Researcher: The target is partner of bursicon from Ostreidae, possibly a single domain of it: MAKSGVFLTFLGVVVCVQGRLFRTSPETCSTERTEMDITRTLTVTHEGVLKTVDCVARVSVNECEGSCLSTASPNVHTYPDFKKDCKCCKEGRLVSRQIALQECYSNGVVLAGVQPTTSITEPADCDCFPCTN

The starting antibody Fv, with heavy (H:) and light (L:) chains each numbered sequentially, is: VH: DVQLQESGPSLVKPSQTLSLTCSVTGDSVARALLSWIRKFPGNRLEYMGYVNYKGSTYYNPSLKSRISITRDTSKNQYYLDLNSVTTEDTATYYCANIFGRYWGQGTLVTVSA VL: DIVLTQSPATLSVTPGNSVSLSCRASQSIDNELHWYQQKSHESPRLLIKAANIRMSGIPSRFSGSGSGTDFTLSINSVETEDFGMYFCQQHWNSPRTFGGGTKLEIK

A model of the two together, with the target as the first chain:
């Protein structure tokens, strides 16, 4: 049962200084599988004729999920401002792979037997980066 | 032809839920992939998300905790709910098909106290 | 997120002259870029899909080109009804994103 307040002991000491000796939980920023709908516009040959089609697919992809260590600490040179180091779990290296498109439309009508492939880009790993630009 | 029209309140108070309806008429409507897009003051457009013909949704991660897109296929209506709005959610809201060919006329929603 | 940078932000032109609008992507998006026009008090209208496919009913003075990261919308012999906002939009990856727009205005 934790107190809702934070105490200050010295001028310039940040609210979050509670004698952290060990991290009780590590950063857990990693890839997680999720489903994503993608769309593509392609030219395909259908019944001997080139057609422009709009295609959709629902694919399983990696996304970044998890938590990162963020800190706010006092700074004697910028008192009373706090030095903030906010980090967010974001994409690191990106990779591409081929997937099959599931439904393709020409003029609003689905074309049977038309399942071309396309590439998607997804994170191969995730890291903690600054939360802003 | 396909016609889309947004409806809903033009004024919403901060912290409340913005709720809009897109009514779809015309042929081929039951299989339309319907999306919501908004345009902020200053002409910035944001793609909010969509719902597919099976009712599965995709949401822009920037809105993921606040947005819900649903549908009623028997009425050919699609719904946007945006929770916990602030003045920064003031925008013109559009429904459109996912391929961008058909758009509603847009509805301005102002969020203010 | 894939950032689309449109330039110039504003383009002043005398009707009859030709213009080019630029859209640059922060990573390759192949040809999966749309061009929209939005006139005052109207909804966006899809002009060009997949970089260079002009939609039915769009005048032939509009054309699109480019692939990868650099895309151009060209308007030959601008007419008075062409003034308004122009946006590019990518659908290569989620989330789909729009460029910041180019305002085409009368000189």
């Amino acid at each position: 049962m934790a107190k809702s307040g934070v105490f200050l002991t010295f001028l310039g000491v940040v609210v979050c200084v509670q004698g952290r000796l060990f991290r009780t939980s590590p950063e857990t920023c990693s890839t997680e599988r999720t489903e994503m709908d993608i769309t593509r516009t392609l030219t395909v040959t259908h019944e001997g004729v080139l057609k422009t089609v709009d295609c959709v697919a629902r694919v399983s992809v990696n996304e970044c999920e998890g938590s990162c260590l963020s800190t706010a600490s006092p700074n004697v040179h910028t008192y009373p401002d706090f030095k903030k180091d906010c980090k967010c779990c974001k994409e690191g290296r990106l990779v591409s792979r081929q997937i099959a498109l599931q439904e393709c439309y020409s003029n609003g009508v689905v074309l049977a037997g038309v399942q071309p492939t396309t590439s998607i880009t997804e994170p191969a790993d995730c890291d903690c980066f600054p939360c802003t630009n | 032809d396909v016609q889309l029209q947004e409806s809903g309140p033009s004024l919403v108070k901060p912290s409340q839920t913005l709720s809009l309806t897109c009514s779809v008429t015309g042929d081929s409507v039951a299989r339309a992939l319907l999306s919501w897009i908004r345009k902020f003051p200053g002409n910035r457009l944001e793609y909010m998300g969509y719902v597919n013909y099976k009712g599965s949704t995709y949401y822009n991660p920037s809105l993921k905790s606040r947005i819900s897109i649903t549908r009623d296929t028997s009425k050919n209506q699609y719904y946007l709910d945006l929770n916990s709005v602030t003045t920064e959610d003031t925008a013109t809201y559009y429904c459109a098909n996912i391929f961008g060919r058909y758009w509603g006329q847009g509805t301005l929603v102002t969020v203010s106290a | 997120d894939i950032v689309l940078t449109q330039s110039p932000a504003t383009l002043s032109v005398t009707p009859g002259n030709s213009v080019s609008l630029s859209c640059r992507a922060s990573q390759s998006i192949d040809n999966e870029l749309h061009w929209y026009q939005q006139k005052s008090h109207e909804s966006p209208r899809l002009l060009i899909k997949a970089a260079n496919i002009r939609m039915s009913g769009i005048p032939s003075r509009f054309s699109g080109s480019g692939s990868g990261t650099d895309f151009t919308l060209s308007i030959n012999s601008v007419e008075t009804e062409d003034f308004g906002m122009y946006f590019c939009q990518q659908h290569w990856n989620s989330p789909r994103t729009f460029g910041g727009g180019t305002k085409l205005e009368i000189k």

Modeller: All structures and binding effects here are predictions from modelled interfaces, not measurements.

Researcher: If L:E32T is the only difference from the starting design, does predicted binding stay the same?

Modeller: Yes, roughly. In CDR-L1, threonine still rests against target R40 but loses glutamate's hydrogen bond to the T41 backbone. New contacts elsewhere, with target D37 and T39, may compensate. The starting design remains the current lead.

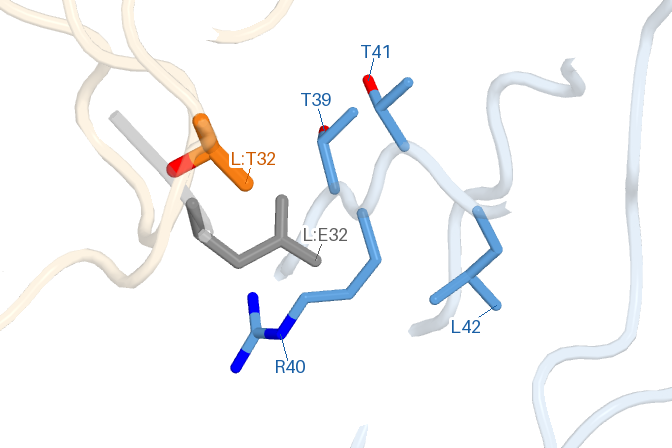
L:E32T beside target R40 and T41, with the old side chain gray, the new one orange and target residues blue. Only one of the repeated predictions is pictured each time, with dashes for its possible hydrogen bonds; the text counts only contacts that most of the models share.

Researcher: Does L:A50Y/L:I53R make the modelled binder stick better?

Modeller: No, predicted binding is worse, so both are dropped. In CDR-L2, the small L:A50 sits against target T41, while L:I53 grazes T41 and T52. Larger side chains may crowd this patch, but the candidate has no reliable pose to show it.

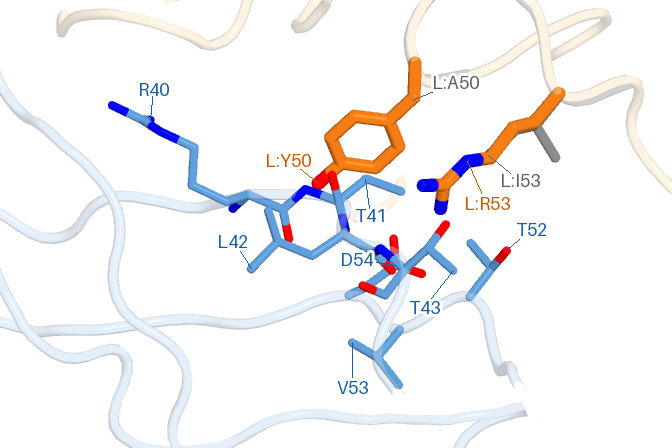
L:A50Y/L:I53R, overlaid on the earlier pose, near target T41 and T52.

Researcher: With L:I53V, would the binder be expected to hold more firmly?

Modeller: No, about as firmly. Valine only brushes target T52, the pose shifts, and H:N52 gains a hydrogen bond to target D37. Trimming such a peripheral side chain seems to matter little, and the lead stands.

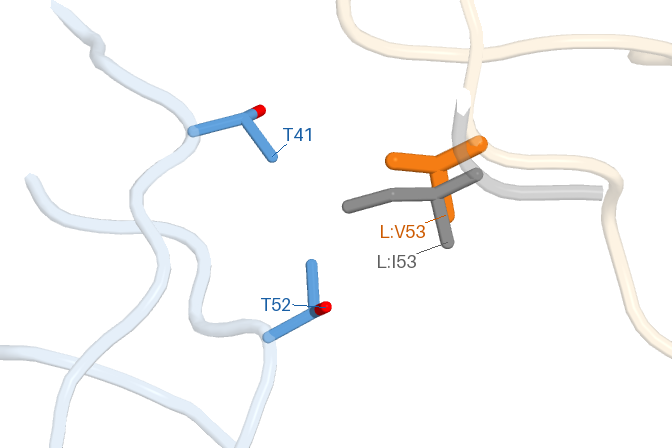
L:I53V near target T41 and T52.

Researcher: If only L:R96F differs, is predicted binding unchanged?

Modeller: No, it increases greatly, making this the current lead. The CDR-L3 arginine hydrogen-bonds to target T39, whereas phenylalanine lies across D37, I38 and T39. Nearby, L:H91 and L:S94 gain backbone-to-backbone hydrogen bonds with target T39 and D37. The ring probably helps seat the loop along this strand, without the cost of burying a charge.

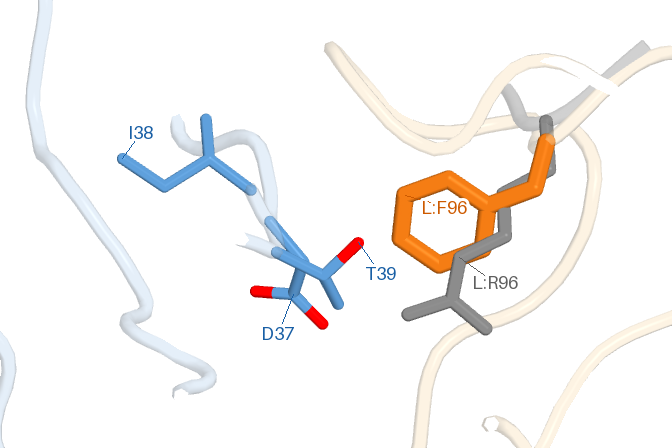
L:R96F against target D37, I38 and T39, with the old binder overlaid on the new pose.

Researcher: Is H:N52K/H:Y58K predicted to improve binding?

Modeller: No, it makes it far worse, and is discarded. In CDR-H2, H:N52 skims target E103, but its replacement finds no stable contact. At H:58, lysine leans on target D37 as tyrosine does. Neither lysine forms a salt bridge with these acids, though the contacts don't explain so large a drop.

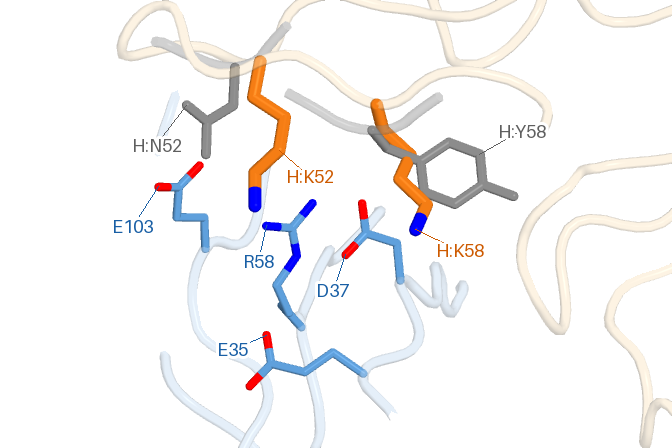
H:N52K/H:Y58K near target D37 and E103.

Researcher: Would H:F99L/L:W92Y give a firmer modelled hold?

Modeller: Yes, firmer, and both are carried forward. In CDR-H3, leucine keeps phenylalanine's contact with target D54 but gives up T39 and Y105. In CDR-L3, tyrosine preserves tryptophan's packing and backbone hydrogen bond with target R40. H:Y50 leaves target D37, but H:R31 now engages target V109 and V110, and H:N52 hydrogen-bonds to E103. The smaller side chains may let the heavy chain settle differently, though neither can be credited alone.

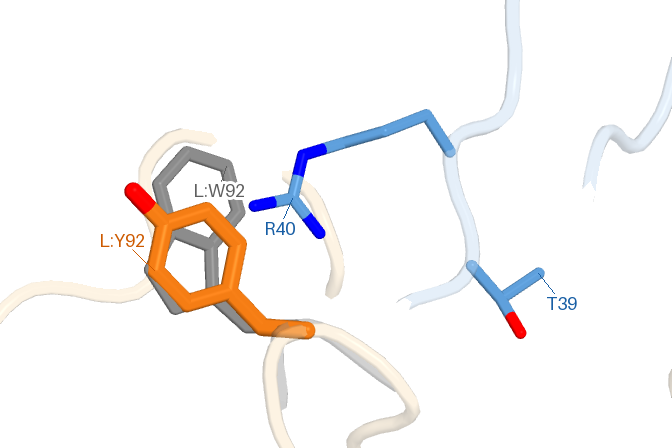
L:W92Y beside target T39 and R40.

Researcher: With H:L33P/H:T57D as the only differences, does predicted binding hold level?

Modeller: No, it falls sharply, so the lead is kept. In CDR-H1, leucine packs against target V56 and Y105, while proline makes no lasting contact. H:57, in CDR-H2, keeps its backbone hydrogen bond to target R58, but the new H:R31 and H:N52 contacts vanish. Proline may distort the loop and uncover a hydrophobic patch, although the aspartate could contribute.

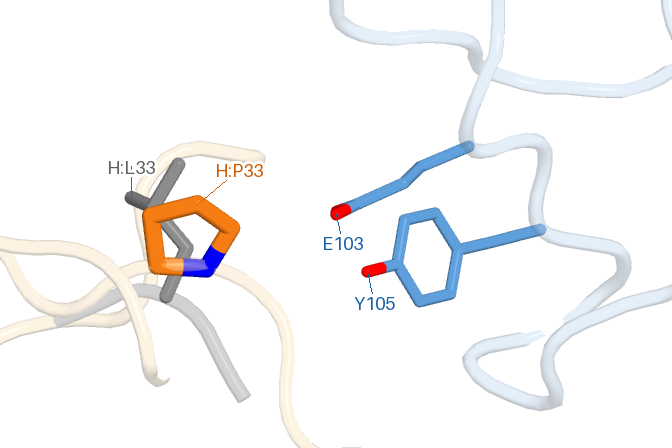
H:L33P near target E103 and Y105, with the old binder overlaid on the new pose.

Researcher: Does H:Y53G/L:I53E help the binder stick in the model?

Modeller: No, predicted binding is much worse, and both are set aside. H:Y53, in CDR-H2, spans target E103, Y105 and V110, and its backbone hydrogen-bonds to Y105. Glycine removes that broad side chain, a likelier cause than the peripheral glutamate, but no dependable pose emerges to check this.

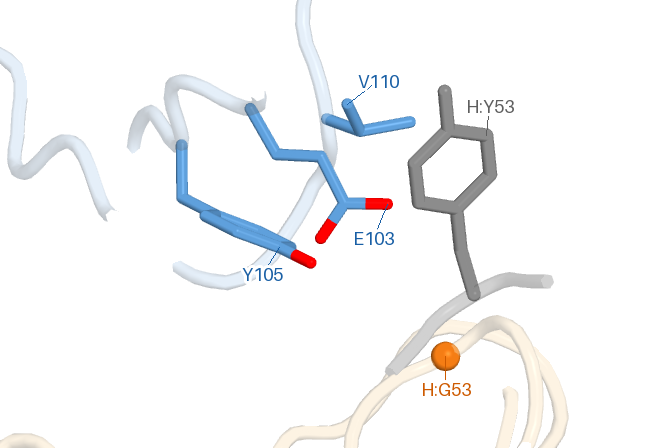
H:Y53G near target E103, Y105 and V110.

Researcher: Would H:A32G/L:H91G be expected to tighten the hold?

Modeller: Yes, it is predicted to bind more firmly and becomes the current lead. H:32 just brushes target Y105 and G108 either way. At L:91, glycine gives up histidine's packing on target T39 but keeps the backbone pairing and adds another hydrogen bond to T39. L:F96 picks up packing on target I38 and T39, and H:Y50 on V56. Less bulk may allow a closer fit, though the two changes aren't separated.

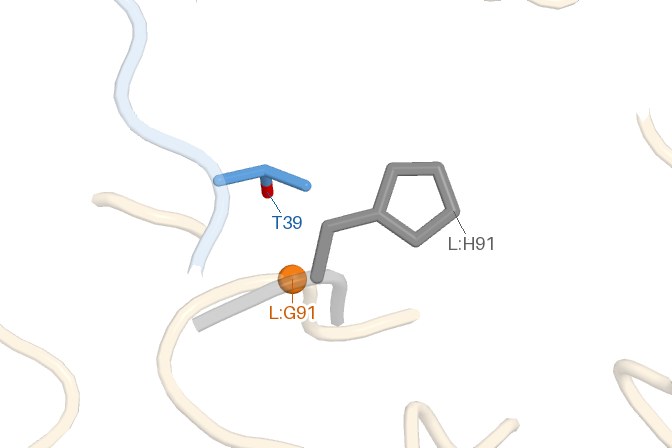
L:H91G beside target T39.

Researcher: If just H:L33W/L:S94N differs from the current lead, is predicted binding the same?

Modeller: Yes, about the same, so neither is adopted. Tryptophan keeps target V56, trades Y105 for D37 and E103, and hydrogen-bonds to E103. The CDR-L3 asparagine adds a hydrogen bond to target D37. However, H:R31 loses target V109 and V110, which may cancel the gains.

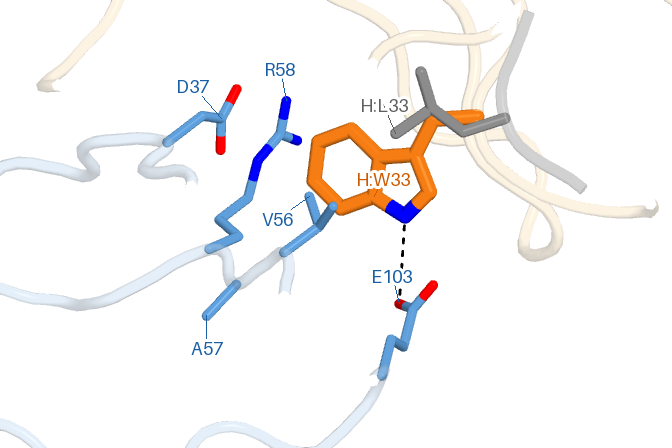
H:L33W among target D37, V56 and E103, with the old binder overlaid on the new pose.

Researcher: Does H:N52R/L:G91K improve modelled binding?

Modeller: No, it stays roughly where it is, as does the lead. Arginine turns the hydrogen bond with target E103 into a salt bridge and reaches Q102 and V56. Lysine keeps the backbone bonds to target T39 and packs against it, so glycine isn't essential there. H:L99 loses target D54, and the cost of stripping water from new charges may also offset the gains.

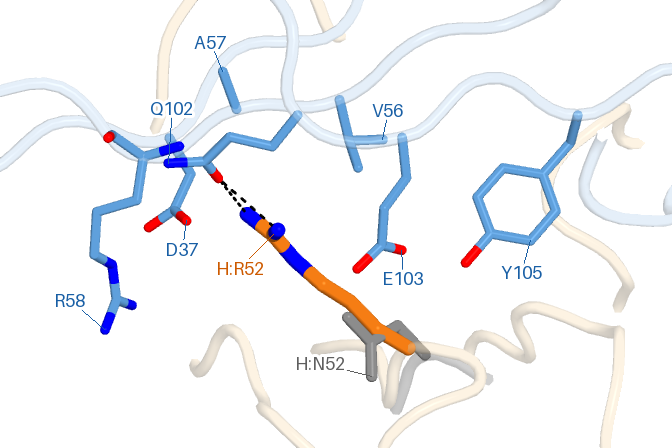
H:N52R near target V56, Q102 and E103.

Researcher: With H:D27N/L:S94T, would the predicted grip be firmer?

Modeller: No, about as firm, and the lead stays. H:27, in CDR-H1, remains at the fringe near target V109. Threonine repeats serine's contacts with target D37, including the backbone pairing, which may be why L:94 accommodates several small polar residues.

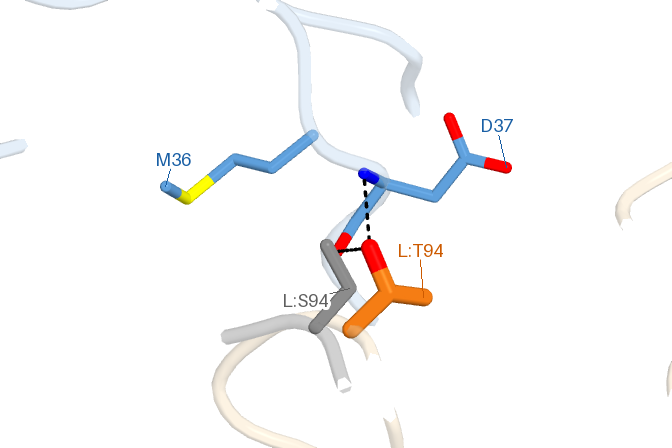
L:S94T beside target M36 and D37.

Researcher: If H:Y53Q/L:F96I is all that differs, does predicted binding remain the same?

Modeller: No, it decreases greatly, and both are rejected. Glutamine retains only target V110, losing E103 and Y105, while isoleucine has no steady hold on D37, I38 or T39. Neither seems to replace a flat aromatic ring, though their shares of the loss are unknown.

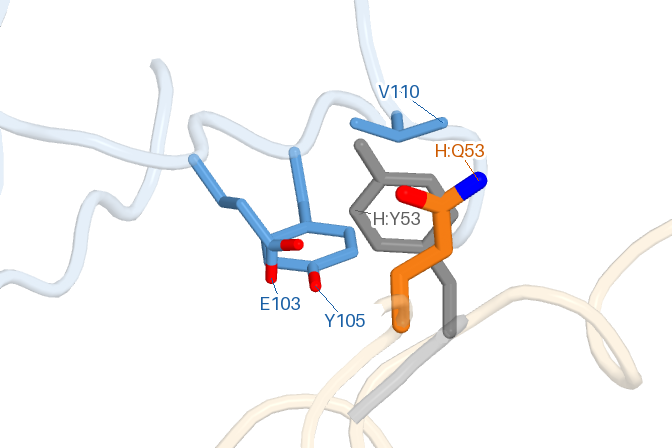
H:Y53Q near target E103, Y105 and V110.

Researcher: Is H:L33E/L:Y92D predicted to make the binder stick better?

Modeller: No, far worse, with no trustworthy pose, so neither is kept. Glutamate replaces the leucine on target V56 and Y105, and aspartate replaces the ring on R40. Charge plausibly suits the hydrophobic patch poorly, and any attraction to R40 fails to rescue the pair.

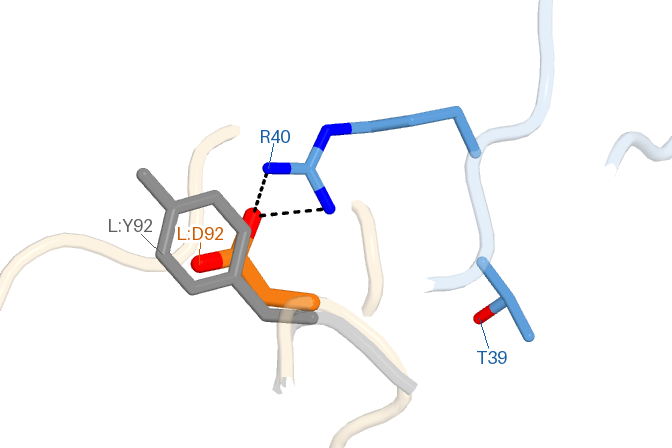
L:Y92D near target T39 and R40.

Researcher: Which design comes out best overall?

Modeller: The one carrying H:A32G/H:F99L/L:H91G/L:W92Y/L:R96F. It has a confidently modelled interface and is predicted to bind far better than the start: VH: DVQLQESGPSLVKPSQTLSLTCSVTGDSVARGLLSWIRKFPGNRLEYMGYVNYKGSTYYNPSLKSRISITRDTSKNQYYLDLNSVTTEDTATYYCANILGRYWGQGTLVTVSA VL: DIVLTQSPATLSVTPGNSVSLSCRASQSIDNELHWYQQKSHESPRLLIKAANIRMSGIPSRFSGSGSGTDFTLSINSVETEDFGMYFCQQGYNSPFTFGGGTKLEIK

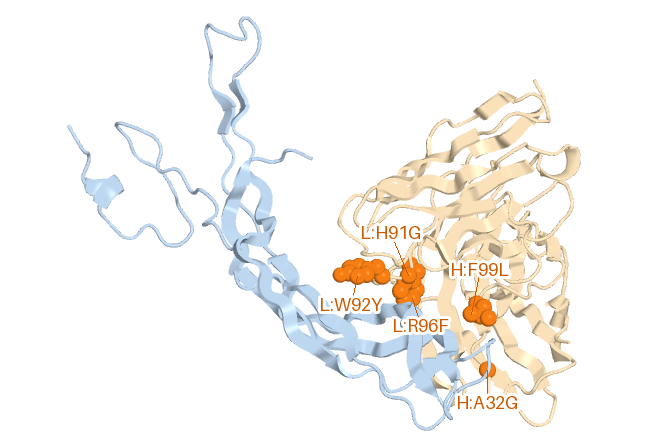
The final complex, with the target pale blue, the binder pale orange and the changed side chains as orange spheres.

Researcher: What does this target want from a binder?

Modeller: The predictions favor CDR-L3 lying along the target strand from D37 to R40, with backbone hydrogen bonds from L:91, L:92 and L:94. Phenylalanine at L:96 is the one gain traced to a single change. The better designs also have an aromatic at L:92, a small polar residue at L:94, and a salt bridge from framework L:K49 to target D54.

On the heavy chain, they favor a sizeable hydrophobic residue at H:33 over target V56, tyrosine at H:53 across E103, Y105 and V110, and leucine at H:99 against D54.

Paired changes suggest avoiding proline or glutamate at H:33, loss of the rings at H:53, L:92 or L:96, lysines together at H:52 and H:58, and added bulk at both L:50 and L:53. Extra hydrogen bonds or salt bridges do not by themselves ensure better predicted binding.